# Side-chain preferences of a nanobody modelled against monooxygenase YdhR

An aspartate on one helix of the target, the monooxygenase YdhR from Microbacteriaceae, drew a cluster of hydrogen bonds from the starting nanobody. Beside it lay a nonpolar valine and leucine, and a second helix carried the site onward. All structures and binding effects described here were computed, and none was measured.

Target sequence: MPIVLIMEYRTAGPFGADAADADRVLASDIVGEAGLQWKLWIEDEAAERSGGVYLFDTRADAERYAELQLSRLASAGIGEVEVKYFDVNEPLSLITRGIRL

Starting nanobody: EVQLLESGGGLVQPGGSLRLSCAASGRTLSDFITAWFRQAPGKERELVSEITYNGRTNYADSVKGRFTISRDNSKNTLYLQMNSLKPEDTAVYYCNARNPYRSSRPHYWGQGTLVTVSS

This is the structural model for those sequences.
Amino acid sequence: MPIVLIMEYRTAGPFGADAADADRVLASDIVGEAGLQWKLWIEDEAAERSGGVYLFDTRADAERYAELQLSRLASAGIGEVEVKYFDVNEPLSLITRGIRL
Amino acid sequence: EVQLLESGGGLVQPGGSLRLSCAASGRTLSDFITAWFRQAPGKERELVSEITYNGRTNYADSVKGRFTISRDNSKNTLYLQMNSLKPEDTAVYYCNARNPYRSSRPHYWGQGTLVTVSS
């Protein structure tokens, strides 16, 4: 059953195009993450928050990734991370094209 | 917060091979994007190769096809296999770790290991 993972945290930036430039290597890297189907890179500059919405094949893949990402963020001084997991309602999400067969 | 110690440098003839190691302590290398840099006498330090979290690699054009970067997270060690060595590869080689999520991004450096390629 696919799992949505949401991780987001406070950051002073960068945002927008500057973030895209700075994080291009990370985006290229995560394409090879085991079990990841896609990631939406999310941000709110006014609230100074950044993060991701991820679709994983399994909860185990999502939990393994989140654990690694929490360690990386902690090593960067980011210790207050929102982490949420949601099952995907597959019949509904297929109708709205949030997932694909 | 991560300590890096290089080894494996030495004197080798042109065409020879060496394997460099970088042992990390204090933190796991899996927290970092890791790399080898080198600095030849009178030159600026230059990137040789890097390896990302999921194993994507990048190489300087001058070493492509001859050098291979790898990482063993279970041993907390970064490697550089150097084949077909040339006199131009003579330099001090440095292990490097960085965390791309940190906005003021310090690089952590080892003390270096000397590689001399000479007949």

Residues were numbered sequentially along each chain, without an antibody scheme. The nanobody's CDR2 loop engaged that aspartate, target Asp29, while CDR1 met target Ser71 and Ser75, and CDR3 reached both helices. Each mutant was made from the best nanobody so far, called the working design.

## Glu50→Ala/Tyr53→Gln

Applied to the starting design, Glu50→Ala/Tyr53→Gln was predicted to disfavor binding strongly. In CDR2, Glu50 had only grazed target Val25, whereas Tyr53 had rested against target Leu26 and Arg72. The mutant could not be placed reliably, so the lost ring was only the likelier cause.

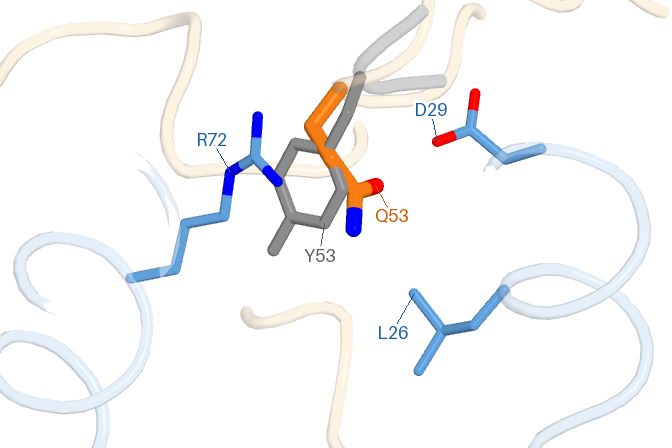
Tyr53→Gln laid onto the earlier pose, with the old side chain gray, the new one orange, and target Leu26, Asp29 and Arg72 blue. These views use one predicted model apiece and draw its polar contacts as dashes; a bond that most other predictions lack is treated as absent in the text.

## Arg56→Leu/Asn99→Ser

Predicted affinity after Arg56→Leu/Asn99→Ser stood above that of the starting design. Leu56 in CDR2 kept the arginine's contact with target Ser28. Ser99 in CDR3 stayed against target Ala76 but gave up a hydrogen bond to the backbone of target Arg72, and binder Phe32 newly met target Ser75. Smaller side chains may have let the loops settle, although neither edit was isolated. Both were carried forward.

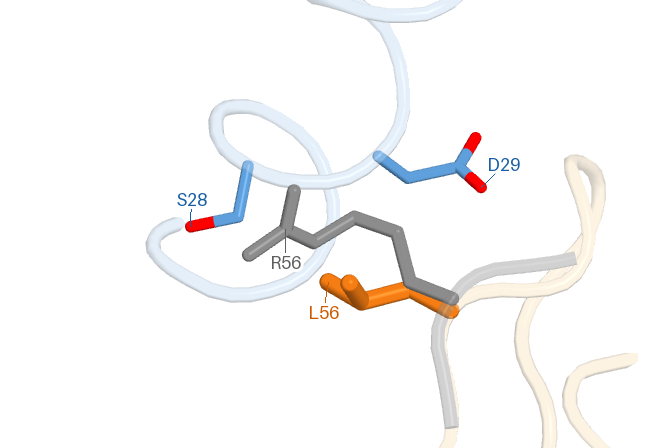
Arg56→Leu beside target Ser28 and Asp29.

## Arg27→Lys/Ser99→Ala

Arg27→Lys/Ser99→Ala was expected to weaken binding. Arg27 in CDR1 had both leaned on and hydrogen-bonded to target Ser75, whereas lysine made only a bond to its backbone. Ala99 still met target Ala76, and binder Ile33 gained target Leu26, but the backbone of binder Tyr53 lost a bond to target Asp29. Arginine's broad guanidinium group may have covered the serine better.

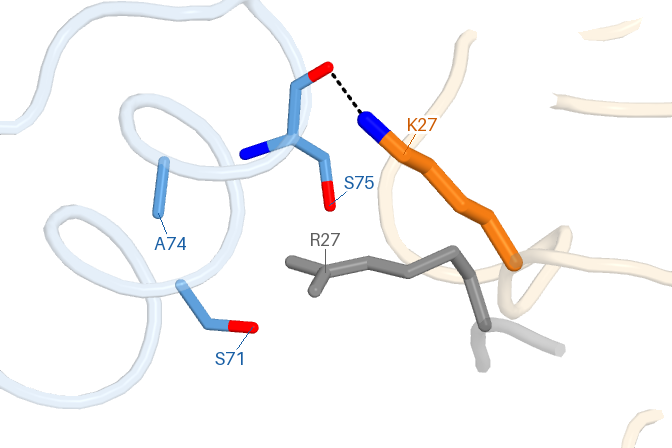
Arg27→Lys near target Ser71, Ala74 and Ser75.

## Asn54→Leu/Tyr101→Phe/Arg105→Lys

The computed affinity of the Asn54→Leu/Tyr101→Phe/Arg105→Lys mutant decreased sharply. Asn54 in CDR2 had hydrogen-bonded to target Asp29 and Glu33. In CDR3, Tyr101 had bonded to target Gln69, and Arg105 had formed a salt bridge with target Asp23. No dependable complex emerged, but leucine and phenylalanine lack polar side-chain groups, which plausibly mattered.

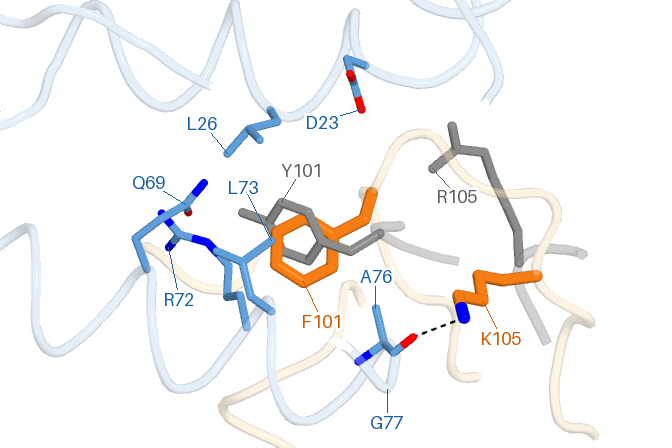
Tyr101→Phe/Arg105→Lys with target residues including Asp23, Leu26 and Gln69.

## Asp31→Leu/Asn54→Arg

Modelled with the target, Asp31→Leu/Asn54→Arg seemed a much weaker binder. Leu31 in CDR1 still touched target Ser71 and Ser75, but without the aspartate's hydrogen bonds, and binder Arg27 and Phe32 each lost an interaction with the latter serine. Arg54 exchanged part of the network around target Asp29 for a salt bridge to target Glu33 and a bond to the backbone of target Gly32. These additions apparently could not offset the losses.

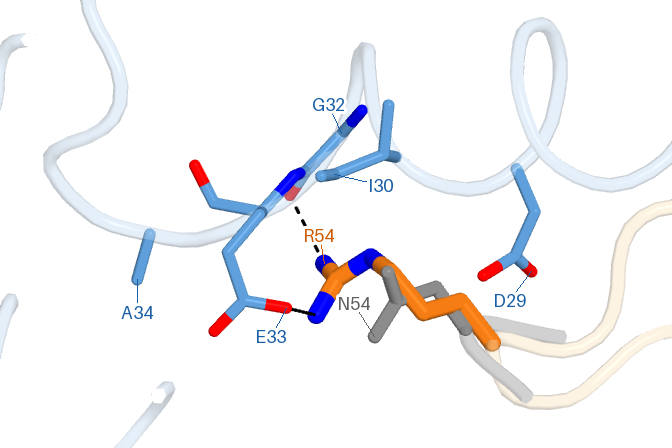
Asn54→Arg near target Asp29, Gly32 and Glu33.

## Tyr53→Gln/Tyr101→Phe

Against the working design, Tyr53→Gln/Tyr101→Phe lost heavily on predicted binding. Both tyrosines had lain against target Leu26 and Arg72, spanning the two helices. Removing one ring and the other's hydroxyl may have undone that bridge, but the mutant's position was too uncertain to tell.

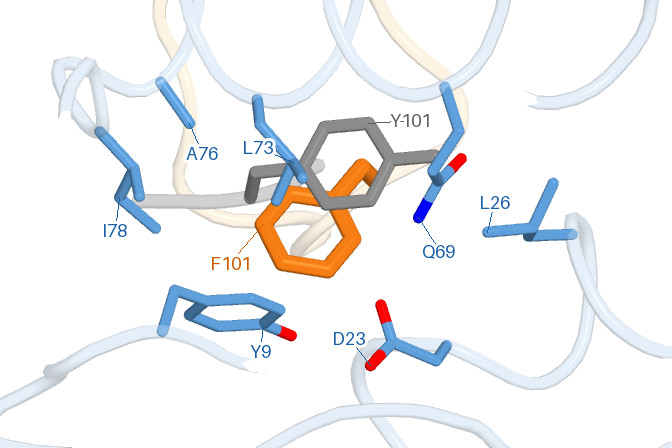
Tyr101→Phe among target residues including Leu26, Gln69 and Leu73.

## Asp31→Leu/Leu56→Gly/Tyr101→Ile

Applied to the working design, Asp31→Leu/Leu56→Gly/Tyr101→Ile greatly disfavored modelled binding. The edits removed the carboxylate that bonded target Ser71 and Ser75, the side chain on target Ser28, and the ring lodged among target Leu26, Arg72, Leu73 and Ala76. Without a credible pose, these losses could not be weighed separately.

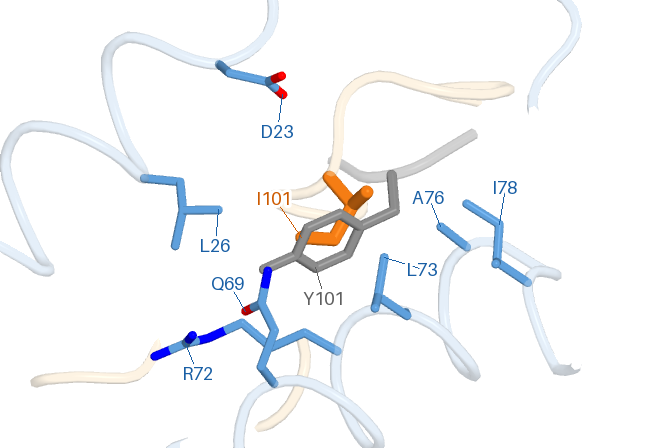
Tyr101→Ile near target Leu26, Gln69, Arg72 and Leu73.

## Asp31→Ile/Gly55→Leu/Ser99→Asp

Computed affinity after Asp31→Ile/Gly55→Leu/Ser99→Asp stood far below that of the working design. Ile31 forfeited the bonds to both target serines, Asp99 only skimmed target Ala76, and Leu55 in CDR2 remained as marginal to target Asp29 as glycine had been. New contacts elsewhere did not compensate. Charge had probably been removed where it had partners and added where it had none.

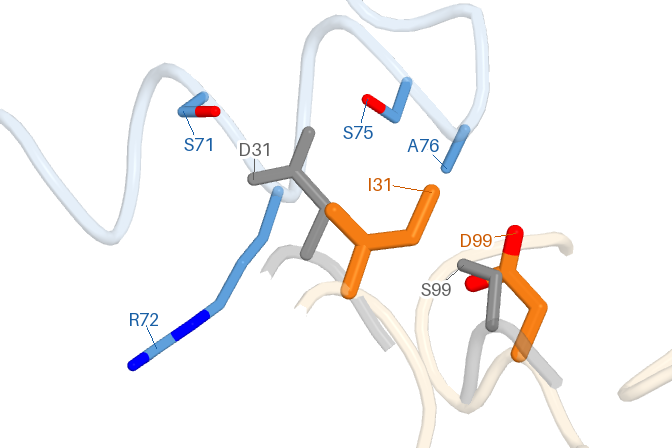
Asp31→Ile/Ser99→Asp beside target Ser71, Arg72, Ser75 and Ala76.

## Ser30→Phe/Phe32→Leu/Arg102→Asn

The prediction for Ser30→Phe/Phe32→Leu/Arg102→Asn was much weaker binding. In CDR1, Ser30 had scarcely reached the target and Phe32 had covered target Ser75. Arg102 in CDR3 had lain on target Ala76 and bonded to its backbone. Asparagine may have been too short for that role, though no trustworthy structure was obtained.

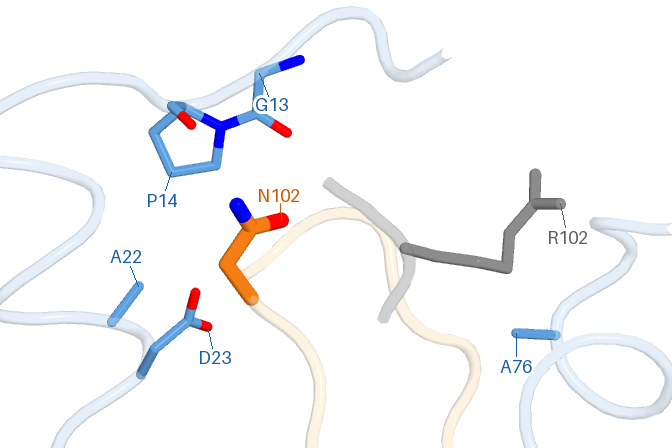
Arg102→Asn laid onto the earlier pose, near target Pro14, Asp23 and Ala76.

## Phe32→His/Tyr53→Phe

The predicted affinity of the Phe32→His/Tyr53→Phe mutant fell steeply. His32 largely withdrew from target Ser75. Phe53 retained target Leu26 and Arg72 but lost target Asp29. Farther off, binder Arg102 gained target Gly13 and Pro14, while binder Arg105 lost its salt bridge. Either edit could have been responsible.

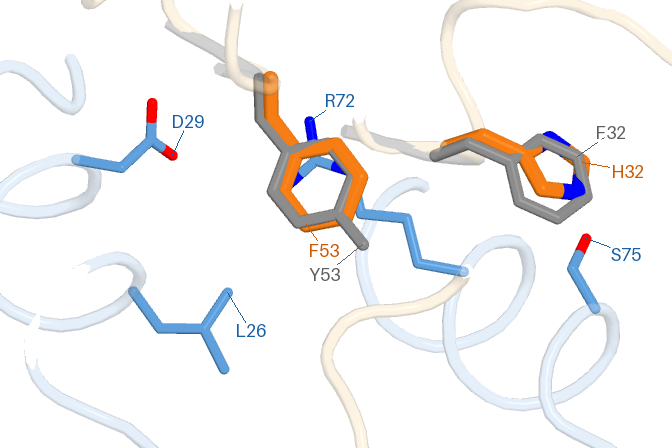
Phe32→His/Tyr53→Phe with target Leu26, Asp29, Arg72 and Ser75.

## Ile33→Phe/Ser103→Gly/Pro106→Val

In the modelled complex, Ile33→Phe/Ser103→Gly/Pro106→Val appeared a stronger binder. Ile33 in CDR1 had merely brushed target Val25, whereas phenylalanine covered both it and target Leu26. In CDR3, Val106 reached target Ala76, where proline had made no lasting contact, and position 103 stayed peripheral. Binder Arg102 gained target Pro14 and Ala19, although the salt bridge of binder Arg105 disappeared. Fuller burial of nonpolar surface was a plausible explanation, and all three edits entered the working design.

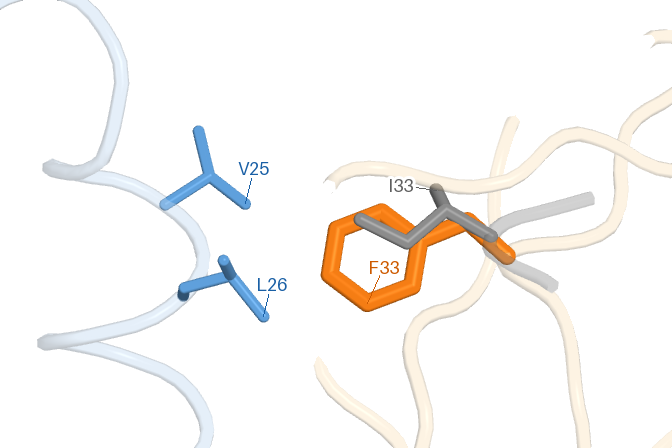
Ile33→Phe beside target Val25 and Leu26.

## Tyr53→Phe/Val106→Ala

Against the working design, Tyr53→Phe/Val106→Ala won on predicted binding, and both edits were kept. This time Phe53 held target Leu26 and Arg72, preserved its backbone bond to target Asp29 and also lay against that residue. Ala106 receded from target Ala76, which binder Ser104 now contacted. The hydroxyl at 53 thus seemed dispensable here, suggesting that the earlier loss with Phe53 arose from His32 or from the different surrounding residues.

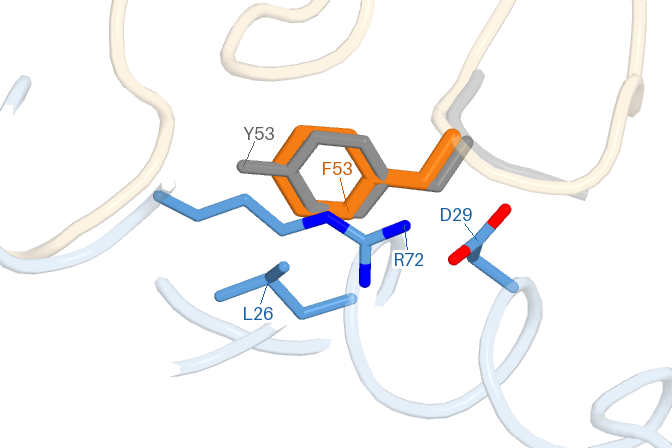
Tyr53→Phe with target Leu26, Asp29 and Arg72.

## Ser30→Arg/Gly55→Ala

Applied to the working design, Ser30→Arg/Gly55→Ala was computed to be roughly neutral for binding and was not adopted. Arg30 reached target Leu68 and bonded through its own backbone to target Arg72. Ala55 stayed at the fringe, and binder Leu56 lost contact with target Asp29. The gains and the loss may have cancelled.

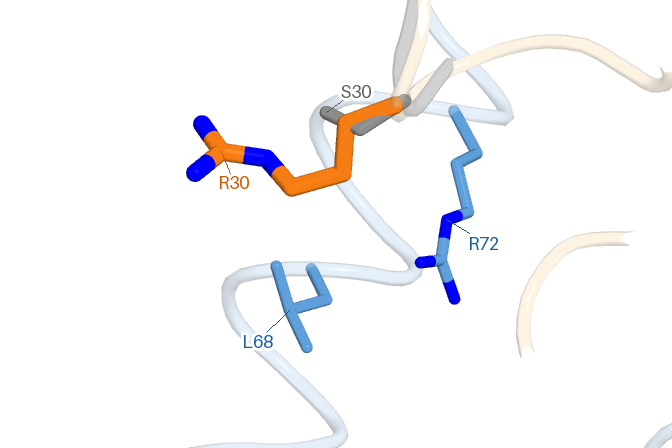
Ser30→Arg near target Leu68 and Arg72.

## Asp31→Pro/Phe32→Gly

Asp31→Pro/Phe32→Gly was expected to weaken binding severely. Pro31 lost the hydrogen bonds to target Ser71 and Ser75, and Gly32 offered nothing in place of the ring. Binder Arg27, Leu56 and Ser99 also lost contacts, suggesting that the disturbance spread beyond CDR1.

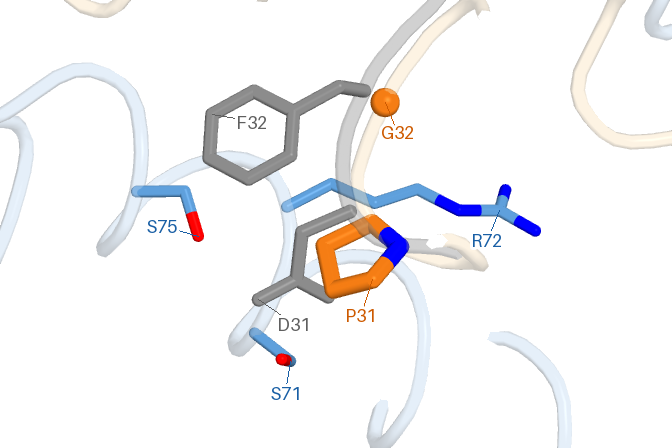
Asp31→Pro/Phe32→Gly beside target Ser71, Arg72 and Ser75.

## Thr52→Gln/Ser99→Gly

The modelled affinity of the Thr52→Gln/Ser99→Gly mutant decreased greatly. Thr52 in CDR2 had hydrogen-bonded to target Asp29, and Ser99 had sat against target Ala76. Glutamine may have been too long and glycine too flexible, but no reliable arrangement was available to confirm either idea.

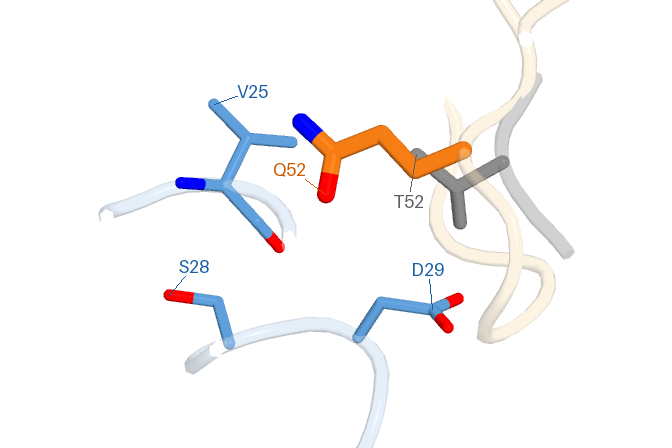
Thr52→Gln laid onto the earlier pose, near target Val25, Ser28 and Asp29.

## Thr52→Arg/Arg102→Asn

As modelled, Thr52→Arg/Arg102→Asn seemed a far weaker binder. Despite its complementary charge, Arg52 left target Asp29 and lay on target Val25. Arg102 had by now stretched along target Pro14, Ala19, Ala22 and Asp23, forming a salt bridge to the aspartate and hydrogen bonds to the proline's backbone and target Ser50. Asparagine kept only contact with the proline and a hydrogen bond to the aspartate. Side-chain length probably mattered at both positions.

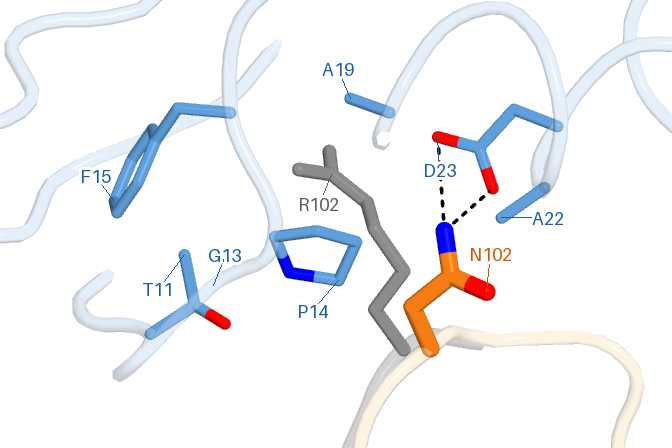
Arg102→Asn among target residues including Pro14, Ala19, Ala22 and Asp23.

## The resulting design and the target's preferences

The best design carried Ile33→Phe/Tyr53→Phe/Arg56→Leu/Asn99→Ser/Ser103→Gly/Pro106→Ala. It was predicted to bind far better than the starting nanobody, with a confidently modelled interface.

Final sequence: EVQLLESGGGLVQPGGSLRLSCAASGRTLSDFFTAWFRQAPGKERELVSEITFNGLTNYADSVKGRFTISRDNSKNTLYLQMNSLKPEDTAVYYCNARSPYRGSRAHYWGQGTLVTVSS

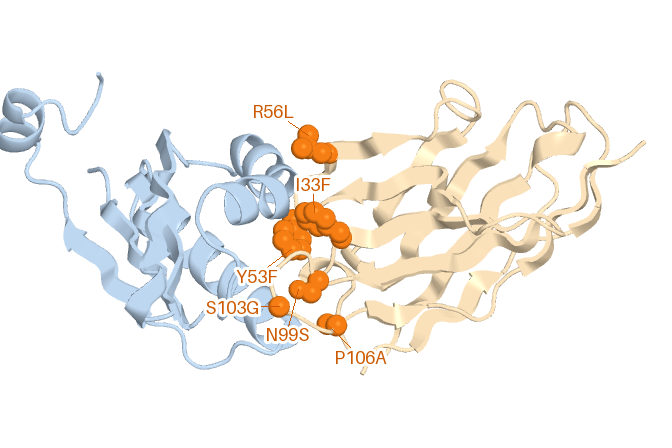
The final complex, with the target pale blue, the binder pale orange and the side chains that differ from the start as orange spheres.

The predictions favored an aromatic core of binder Phe33, Phe53 and Tyr101 around target Leu26, flanked by closely fitted polar groups. These were the short hydrogen-bonding side chains of binder Thr52 and Asn54 at target Asp29, and binder Asp31 at target Ser71 and Ser75, supported by Arg27 and Phe32 in the same loop. They also favored a long, positive residue at binder position 102 to reach target Asp23, and leucine at binder position 56 together with serine at 99.

Designs fared poorly in the predictions when they made binder position 31 nonpolar, enlarged 52, replaced Phe32, Asn54 or Tyr101, shortened 102, or removed the ring at 53. Because every mutant combined several edits, these remained inferences about individual positions. Overall, the models favored adding nonpolar coverage beside the core while leaving the hydrogen bonds to target Asp29, Gln69, Ser71 and Ser75 intact.